# Antibody recognition of a bacterial glycine cleavage system H protein

A glutamate on a β-strand of the bacterial glycine cleavage system H protein meets both chains of the antibody Fv studied here. Around it lie a tyrosine, further glutamates and a short loop. All structures and outcomes below are computed, and none has been tested by experiment.

Target: MNVPEGIKYTKEHEWCRKEEDGTVTIGITDHAQDALGDVVYVELPQVGEEYESGSELAEVESTKATAPVYSPVTGKVVAVNDQVESTPELVNRSPYDEGWLVRMEMSVPSQYSKLLTAESYRKHLEEEEEG

Starting Fv: VH: EVQLVESGGNLVQPGGSLRLSCEVSGFTLSSYSMSWVRQAPGQGLEWLSIIYSNGYAYYAESVKDRFTISRPDSKNTLYLQMNSLRAEDTGTYFCARIQGRVRHGSGVWGQGTTVTVSS VL: DIQMTQSPSSLSASVGDRVTITCQASQDVHSYLNWYQQKPGKAPKLLIYGASTLQTGVSSKFSGSGSGTHFTLTISSLQPEDIATYYCQQLFYESKSFGGGTKVEIK

Folding the sequences together gives this model.
Amino acid sequence: MNVPEGIKYTKEHEWCRKEEDGTVTIGITDHAQDALGDVVYVELPQVGEEYESGSELAEVESTKATAPVYSPVTGKVVAVNDQVESTPELVNRSPYDEGWLVRMEMSVPSQYSKLLTAESYRKHLEEEEEG
Amino acid sequence: EVQLVESGGNLVQPGGSLRLSCEVSGFTLSSYSMSWVRQAPGQGLEWLSIIYSNGYAYYAESVKDRFTISRPDSKNTLYLQMNSLRAEDTGTYFCARIQGRVRHGSGVWGQGTTVTVSS
Amino acid sequence: DIQMTQSPSSLSASVGDRVTITCQASQDVHSYLNWYQQKPGKAPKLLIYGASTLQTGVSSKFSGSGSGTHFTLTISSLQPEDIATYYCQQLFYESKSFGGGTKVEIK
Repeated sequence: MNVPEGIKYTKEHEWCRKEEDGTVTIGITDHAQDALGDVVYVELPQVGEEYESGSELAEVESTKATAPVYSPVTGKVVAVNDQVESTPELVNRSPYDEGWLVRMEMSVPSQYSKLLTAESYRKHLEEEEEG
Repeated sequence: EVQLVESGGNLVQPGGSLRLSCEVSGFTLSSYSMSWVRQAPGQGLEWLSIIYSNGYAYYAESVKDRFTISRPDSKNTLYLQMNSLRAEDTGTYFCARIQGRVRHGSGVWGQGTTVTVSS
Repeated sequence: DIQMTQSPSSLSASVGDRVTITCQASQDVHSYLNWYQQKPGKAPKLLIYGASTLQTGVSSKFSGSGSGTHFTLTISSLQPEDIATYYCQQLFYESKSFGGGTKVEIK
């Protein structure tokens, strides 16, 4: 499973990348898209909505099941990926690039530094496989 | 006012075909996921099919390959095409509008149309 | 397909009684469980979604609880207008299956 360096992760299999303008881009990991199977529908929030860390930000529906996407940070939605709404398979094919879901402006920036590194996330994946 | 009105229920012989219609008013049909649910006489509810707002359709195993859900873009009507009908397809067929999130379920229902499959 | 089992299949209670209905999923559906009420000859009506969230316009006499595989619907004080069949539905798996229903009557 691909786990890029230089971005952050959650135990719920979201990734979070801080952009140069201080916003964050959020999606689901390569592990999550592989476990879900073929993504057929994505429900995204509306721009301007506010979310707390850990609350349900979006939903990804596959041929198998629904996966909630929890917000890694507290903040306000500033963009959503319209391409994923029309072409949900981008979540499978390009989870870290074209398959991004939501961009947020953080209201509690210190939350970002507390997210998992790529190394910590890989360790989390190993522990889930053993347990 | 949001309304769903089913029609097209009829008596049909086994092996026959029937197309149900669900005319909608008070909302944009393509902006919502829509579902068909049936109920045999004296029995419980059985989910049959969903069409998501992006146009993807999914079916219960009992009707997969025989039933097709559709909603042509230029109409305010959801359809259920039913082929190779069997006696066990007898029942009342409801269309339902899914709420803004699919996991929130069916918040608006029609009153149903009755299908009888009998020789 | 995921199986949804409701119990009891029917019950009779007196006006004013507290009524509890259960729904059990064969697999973990998290909190993706909805409750519907269907009165005789009528279309179903959504009562509760997400296991415990009351639908807009529904009386607070109805409440839901549970997660995972075991869920309950409670009617705090049964009244004649609550005579109906109650259905659970899971929305986690694509089959979106309903339970078999619980018919509630007044003694």

Binder residues are marked HC (heavy chain) or LC (light chain), and unmarked residues belong to the target. Numbering is sequential along each chain. Each step edits the template, the best design so far.

## Step 1. HC V102I

HC V102, in CDR-H3, rests against target E43 and E61 and hydrogen-bonds to E43 through its backbone. The edit does essentially nothing to predicted binding, and the template stays. Isoleucine keeps that bond and lies against Y41 and E61, while HC R101 adds a backbone bond to E43. The extra carbon seems merely tolerated.

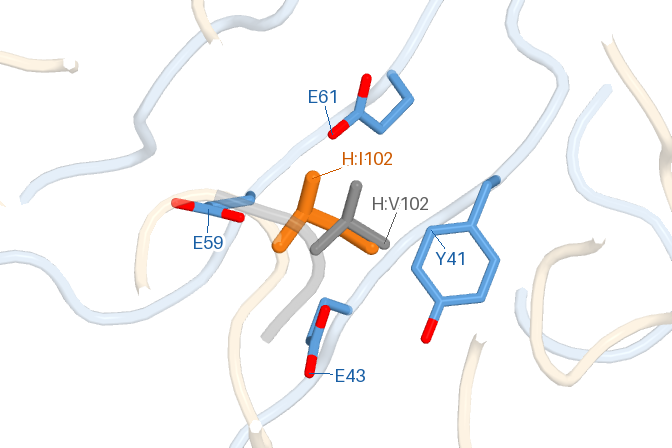
HC V102I, with the old side chain gray, the new one orange, and target Y41, E43, E59 and E61 blue. Only one of the repeated predictions is pictured each time, with dashes for its possible hydrogen bonds; the text counts only contacts that most of the models share.

## Step 2. LC E94A

LC E94, in CDR-L3, touches T63 and holds its negative charge near E61. Predicted affinity increases, and the variant becomes the template. Alanine sits against K64, and their backbones share a hydrogen bond. Relief of repulsion between the two carboxylates probably contributes alongside this new bond.

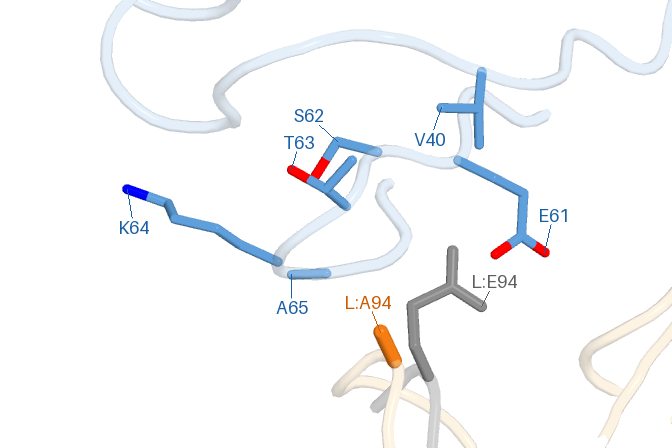
LC E94A with target E61, T63, K64 and A65.

## Step 3. HC N54E+R103K

HC N54, in CDR-H2, bonds to the V40 backbone and contacts Y41; HC R103, in CDR-H3, forms salt bridges with E56 and E59. With both edits introduced, binding is expected to weaken greatly, so the template stays. No reliable pose emerges to explain the loss or assign it to either edit.

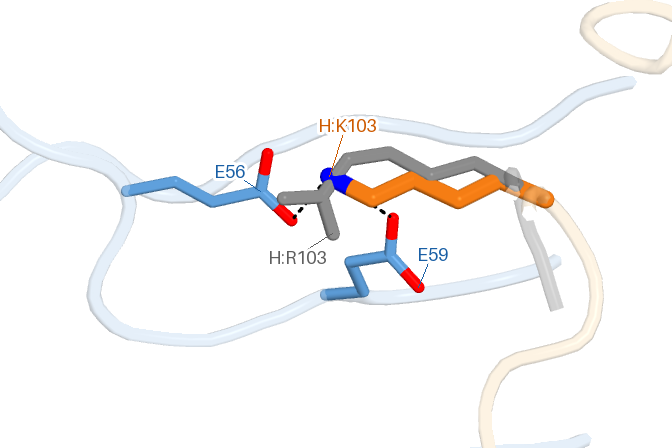
HC R103K with target E56 and E59.

## Step 4. HC S33I+N54M

HC S33, in CDR-H1, grazes Y41, which HC N54 also contacts while bonding to V40. Modelled engagement fades sharply, and both edits are dropped. The pose is again uncertain. Two larger hydrophobic side chains may crowd Y41, and methionine cannot donate a hydrogen bond as the amide can.

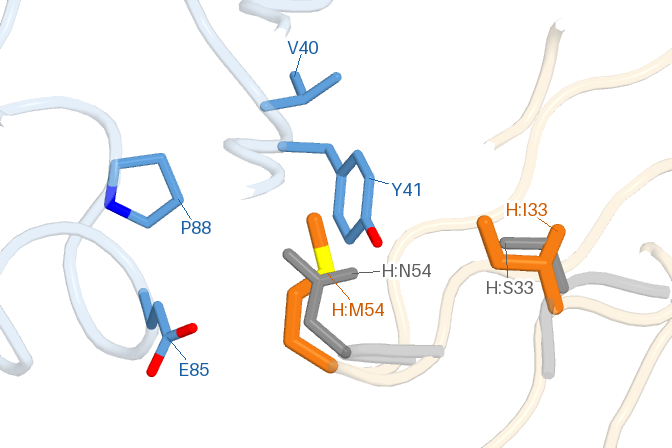
HC S33I+N54M with target V40, Y41, E85 and P88.

## Step 5. LC L91D

LC L91, in CDR-L3, makes a backbone hydrogen bond to T66. The edit greatly reduces predicted binding and is discarded. Aspartate has no lasting target contact, although HC R101 gains a backbone bond to E43. Leucine may support the loop's shape, and an added carboxylate probably suits this acidic surface poorly.

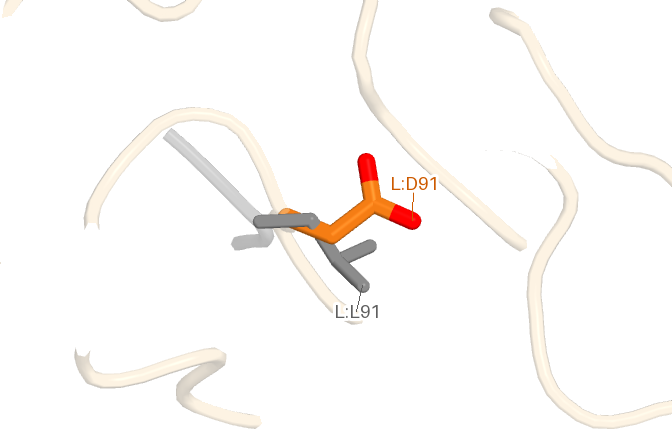
LC L91D, with no target residue near enough to draw.

## Step 6. HC H104K

HC H104, in CDR-H3, has no persistent contact with the target. Computed affinity matches that of the template, which is retained. Lysine likewise finds no partner, probably leaving its charge unused. New hydrogen bonds from HC R101 to the E56 and L57 backbones, and from the HC V102 backbone to E59, bring no evident gain.

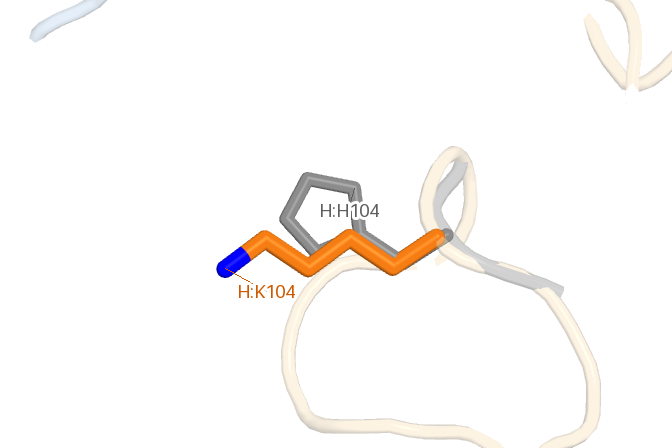
HC H104K, with no target residue within drawing range.

## Step 7. HC Y52I+Y58L

In CDR-H2, HC Y52 lies against Y41 and E61 and hydrogen-bonds to E61, while HC Y58 brushes T63. If both are replaced, binding is predicted to weaken; the template stands. Isoleucine keeps only the Y41 contact, and leucine just reaches E61 and T63. The lost bond to E61 is a plausible cause, though the edits are not separated.

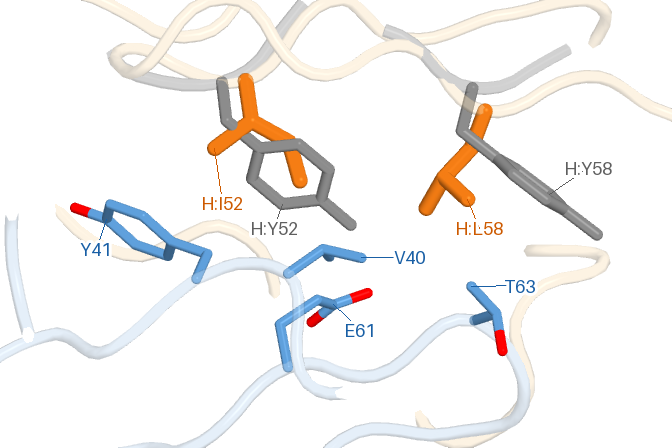
HC Y52I+Y58L with target V40, Y41, E61 and T63.

## Step 8. HC N54D+R103Y

HC N54 bonds to the V40 backbone, and HC R103 pairs with E56 and E59. Predicted engagement falls steeply, and neither edit is kept. No dependable pose is available, but adding an acid while removing a base plausibly works against a glutamate-rich site.

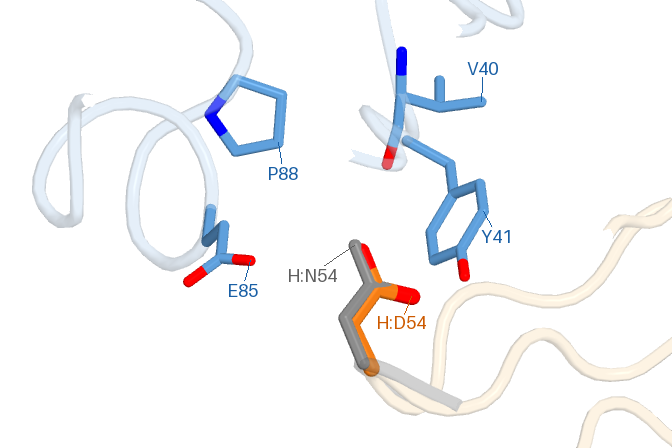
HC N54D with target V40, Y41, E85 and P88.

## Step 9. HC S53Y+G100V

HC S53, in CDR-H2, hydrogen-bonds to Y41, and HC G100, in CDR-H3, skims E43. The pair reduces modelled binding and is set aside. Tyrosine contacts Y41 without the bond, valine only grazes Y41 and E43, and HC N54 loses its packing against Y41. The added bulk may disturb the fit around that ring.

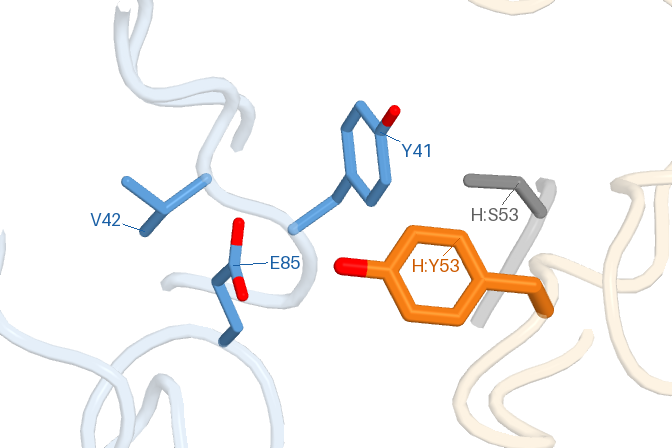
HC S53Y with target Y41, V42 and E85.

## Step 10. HC S33N+G100R

HC S33 and HC G100 make only glancing contact with Y41 and E43, respectively. Predicted affinity rises, and both edits enter the template. Asparagine settles against Y41, arginine forms salt bridges with E43 and E49, and HC V102 gains a backbone bond to E59.

HC S53 loses its bond to Y41, and LC F92 its packing against T66. Charge pairing and the new ring contact probably outweigh these losses, though neither edit can be credited alone.

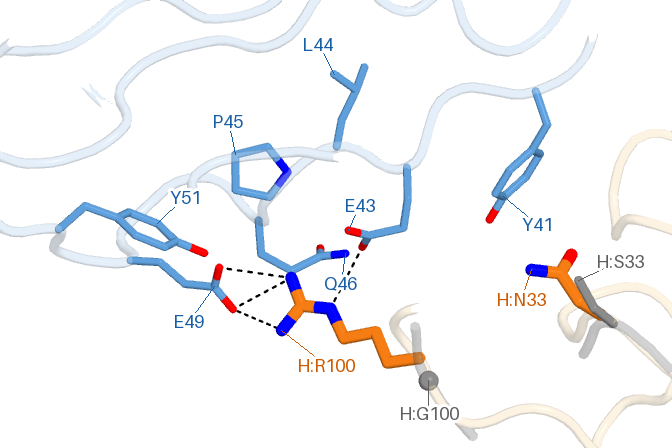
HC S33N+G100R with target Y41, E43 and E49.

## Step 11. LC Y93F

LC Y93, in CDR-L3, lightly touches K64 and A65. If its hydroxyl is removed, binding is expected to stay about the same, so the template is unchanged. Phenylalanine makes the same faint contacts, suggesting that the hydroxyl contributes little.

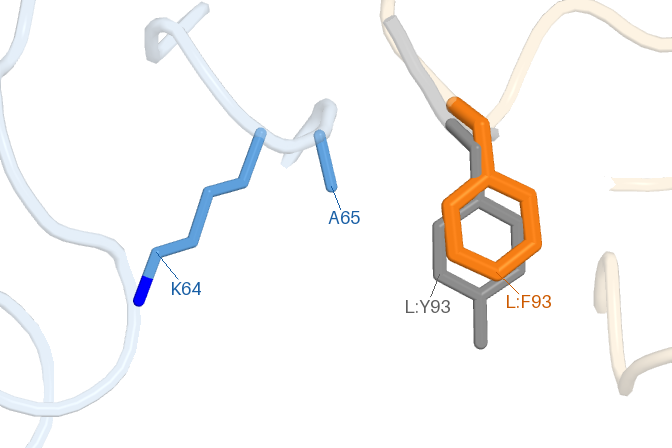
LC Y93F with target K64 and A65.

## Step 12. HC N54T + LC Y93W

HC N54 bonds to the V40 backbone, while LC Y93 brushes K64 and A65. Modelled engagement remains steady, and the edits are not carried forward.

Threonine preserves the V40 bond and contacts Y41 and P88; tryptophan rests on A65. HC Y56 gains contact with T63, and HC R100 exchanges its E49 salt bridge for a backbone bond to Y41. A small, neutral hydrogen-bonding residue apparently can stand in for asparagine.

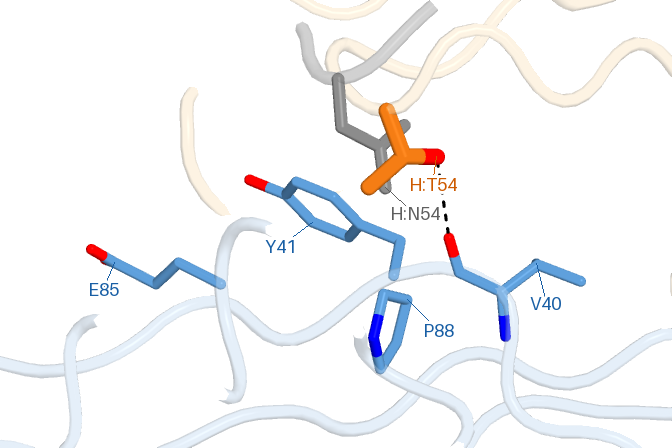
HC N54T with target V40, Y41 and P88.

## Step 13. HC Y58M+R101M

HC Y58 grazes T63. HC R101, in CDR-H3, forms salt bridges with E43 and E56, bonds to the E56 backbone and lies against E56 and E59. The pair improves predicted binding and joins the template.

HC M101 stretches along E56, A58 and E59, whereas HC M58 only brushes S62 and T63. HC S53 regains its Y41 bond, HC R103 reaches P68 and HC H104 bonds to E56, although HC R100 loses E49. Between two arginines, a flexible nonpolar chain may serve better than a third charge, but the two edits' shares are unknown.

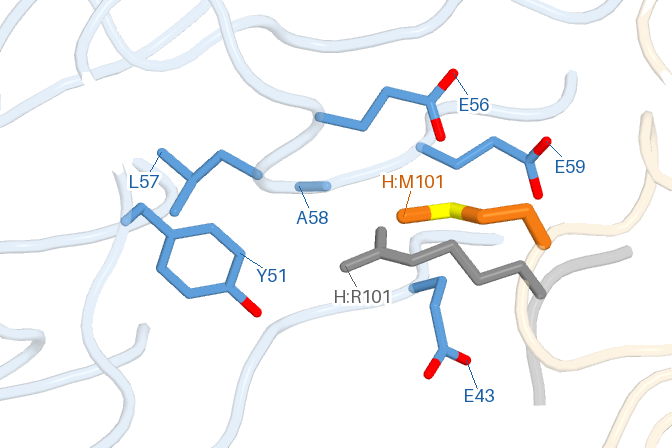
HC R101M with target E43, E56, A58 and E59.

## Step 14. LC F92Y

LC F92, in CDR-L3, contacts A65 and pairs backbone to backbone with T66. Computed affinity is level with that of the template, which stays. Tyrosine repeats both contacts, and its hydroxyl appears to add nothing.

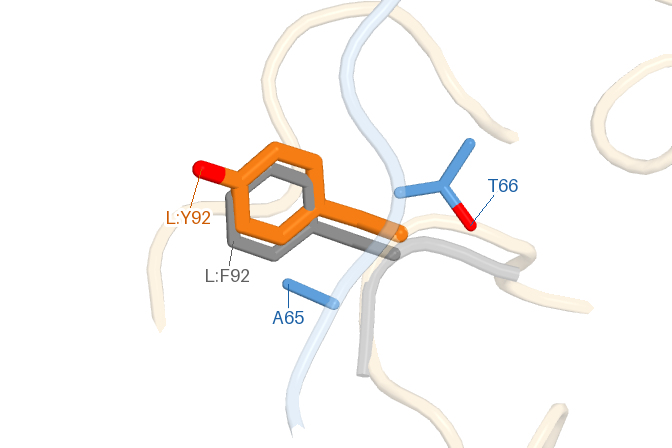
LC F92Y with target A65 and T66.

## Step 15. HC Y52K+R103T

HC Y52 contacts Y41 and bonds to E61; HC R103 bridges E56 and E59 and touches P68. With these edits, binding is predicted to weaken greatly, and the template is kept.

Lysine retains the Y41 contact and forms a salt bridge with E61. Threonine bonds to E59 and touches T66, while HC N33 loses its packing against Y41. One new ion pair probably cannot replace two others and an aromatic ring.

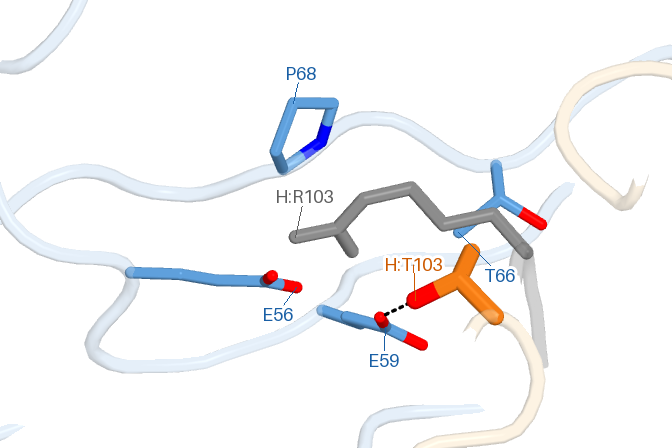
HC R103T with target E56, E59, T66 and P68.

## Step 16. HC V102N + LC K96H

HC V102 rests against E61 and bonds to E59 through its backbone. LC K96, in CDR-L3, forms a salt bridge with E61 and a hydrogen bond with T66. Predicted engagement fades, and both edits are dropped.

Asparagine scarcely reaches E59, and histidine has no stable contact. HC M101 loses A58, and HC R103 loses P68 and its backbone bond to E59. Histidine, shorter and mostly neutral, probably cannot do lysine's job, and CDR-H3 seems to loosen as well.

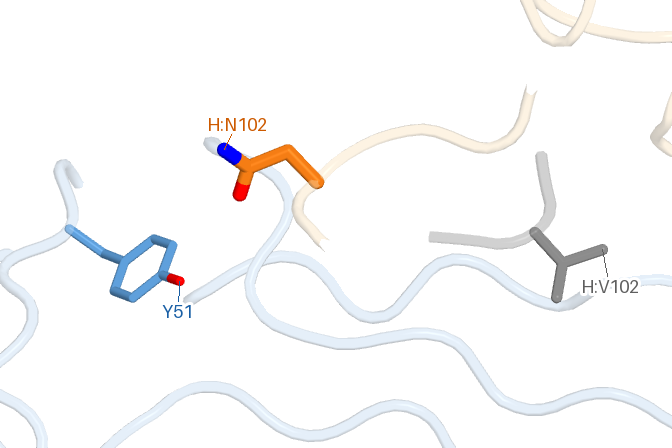
HC V102N with target Y51, the old binder superimposed on the new pose.

## What the target wants from a binder

The best design is the template from step 13, combining LC E94A with HC S33N+Y58M+G100R+R101M. It is predicted to bind far better than the starting Fv, with a confidently modelled interface.

Final Fv: VH: EVQLVESGGNLVQPGGSLRLSCEVSGFTLSSYNMSWVRQAPGQGLEWLSIIYSNGYAMYAESVKDRFTISRPDSKNTLYLQMNSLRAEDTGTYFCARIQRMVRHGSGVWGQGTTVTVSS VL: DIQMTQSPSSLSASVGDRVTITCQASQDVHSYLNWYQQKPGKAPKLLIYGASTLQTGVSSKFSGSGSGTHFTLTISSLQPEDIATYYCQQLFYASKSFGGGTKVEIK

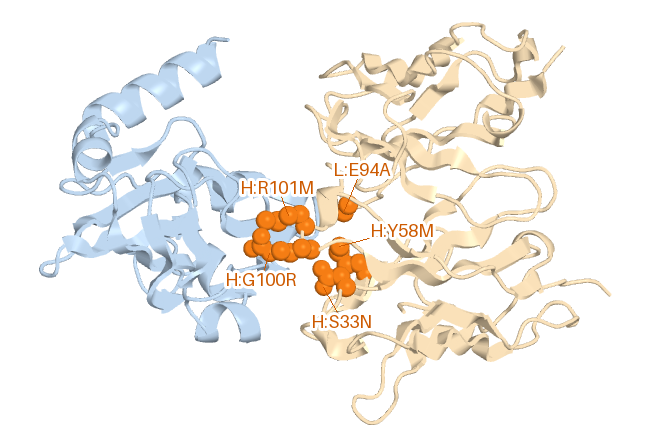
The final complex, with the target pale blue, the binder pale orange and side chains that differ from the start as orange spheres.

The predictions favor positive side chains that reach a carboxylate: HC R100 at E43, HC R103 at E56 and E59, and LC K96 at E61. Between the arginines, they favor nonpolar packing by HC M101 and HC V102. Charge without a partner, as in HC H104K, offers no computed benefit.

Around V40 and Y41, the preferred set is compact, neutral and polar, with HC N33, HC S53 and asparagine or threonine at HC 54, beside an aromatic HC Y52 that also bonds to E61. Along K64 to T66, LC F92 and a small, uncharged LC A94 supply backbone hydrogen bonds, and LC 92 and LC 93 tolerate the aromatic exchanges tried.

The predictions argue against acids at LC 91 and LC 94. Less directly, because the evidence comes from paired edits, they disfavor acids at HC 54, bulky replacements around Y41, and the loss of HC Y52, HC R103 or LC K96.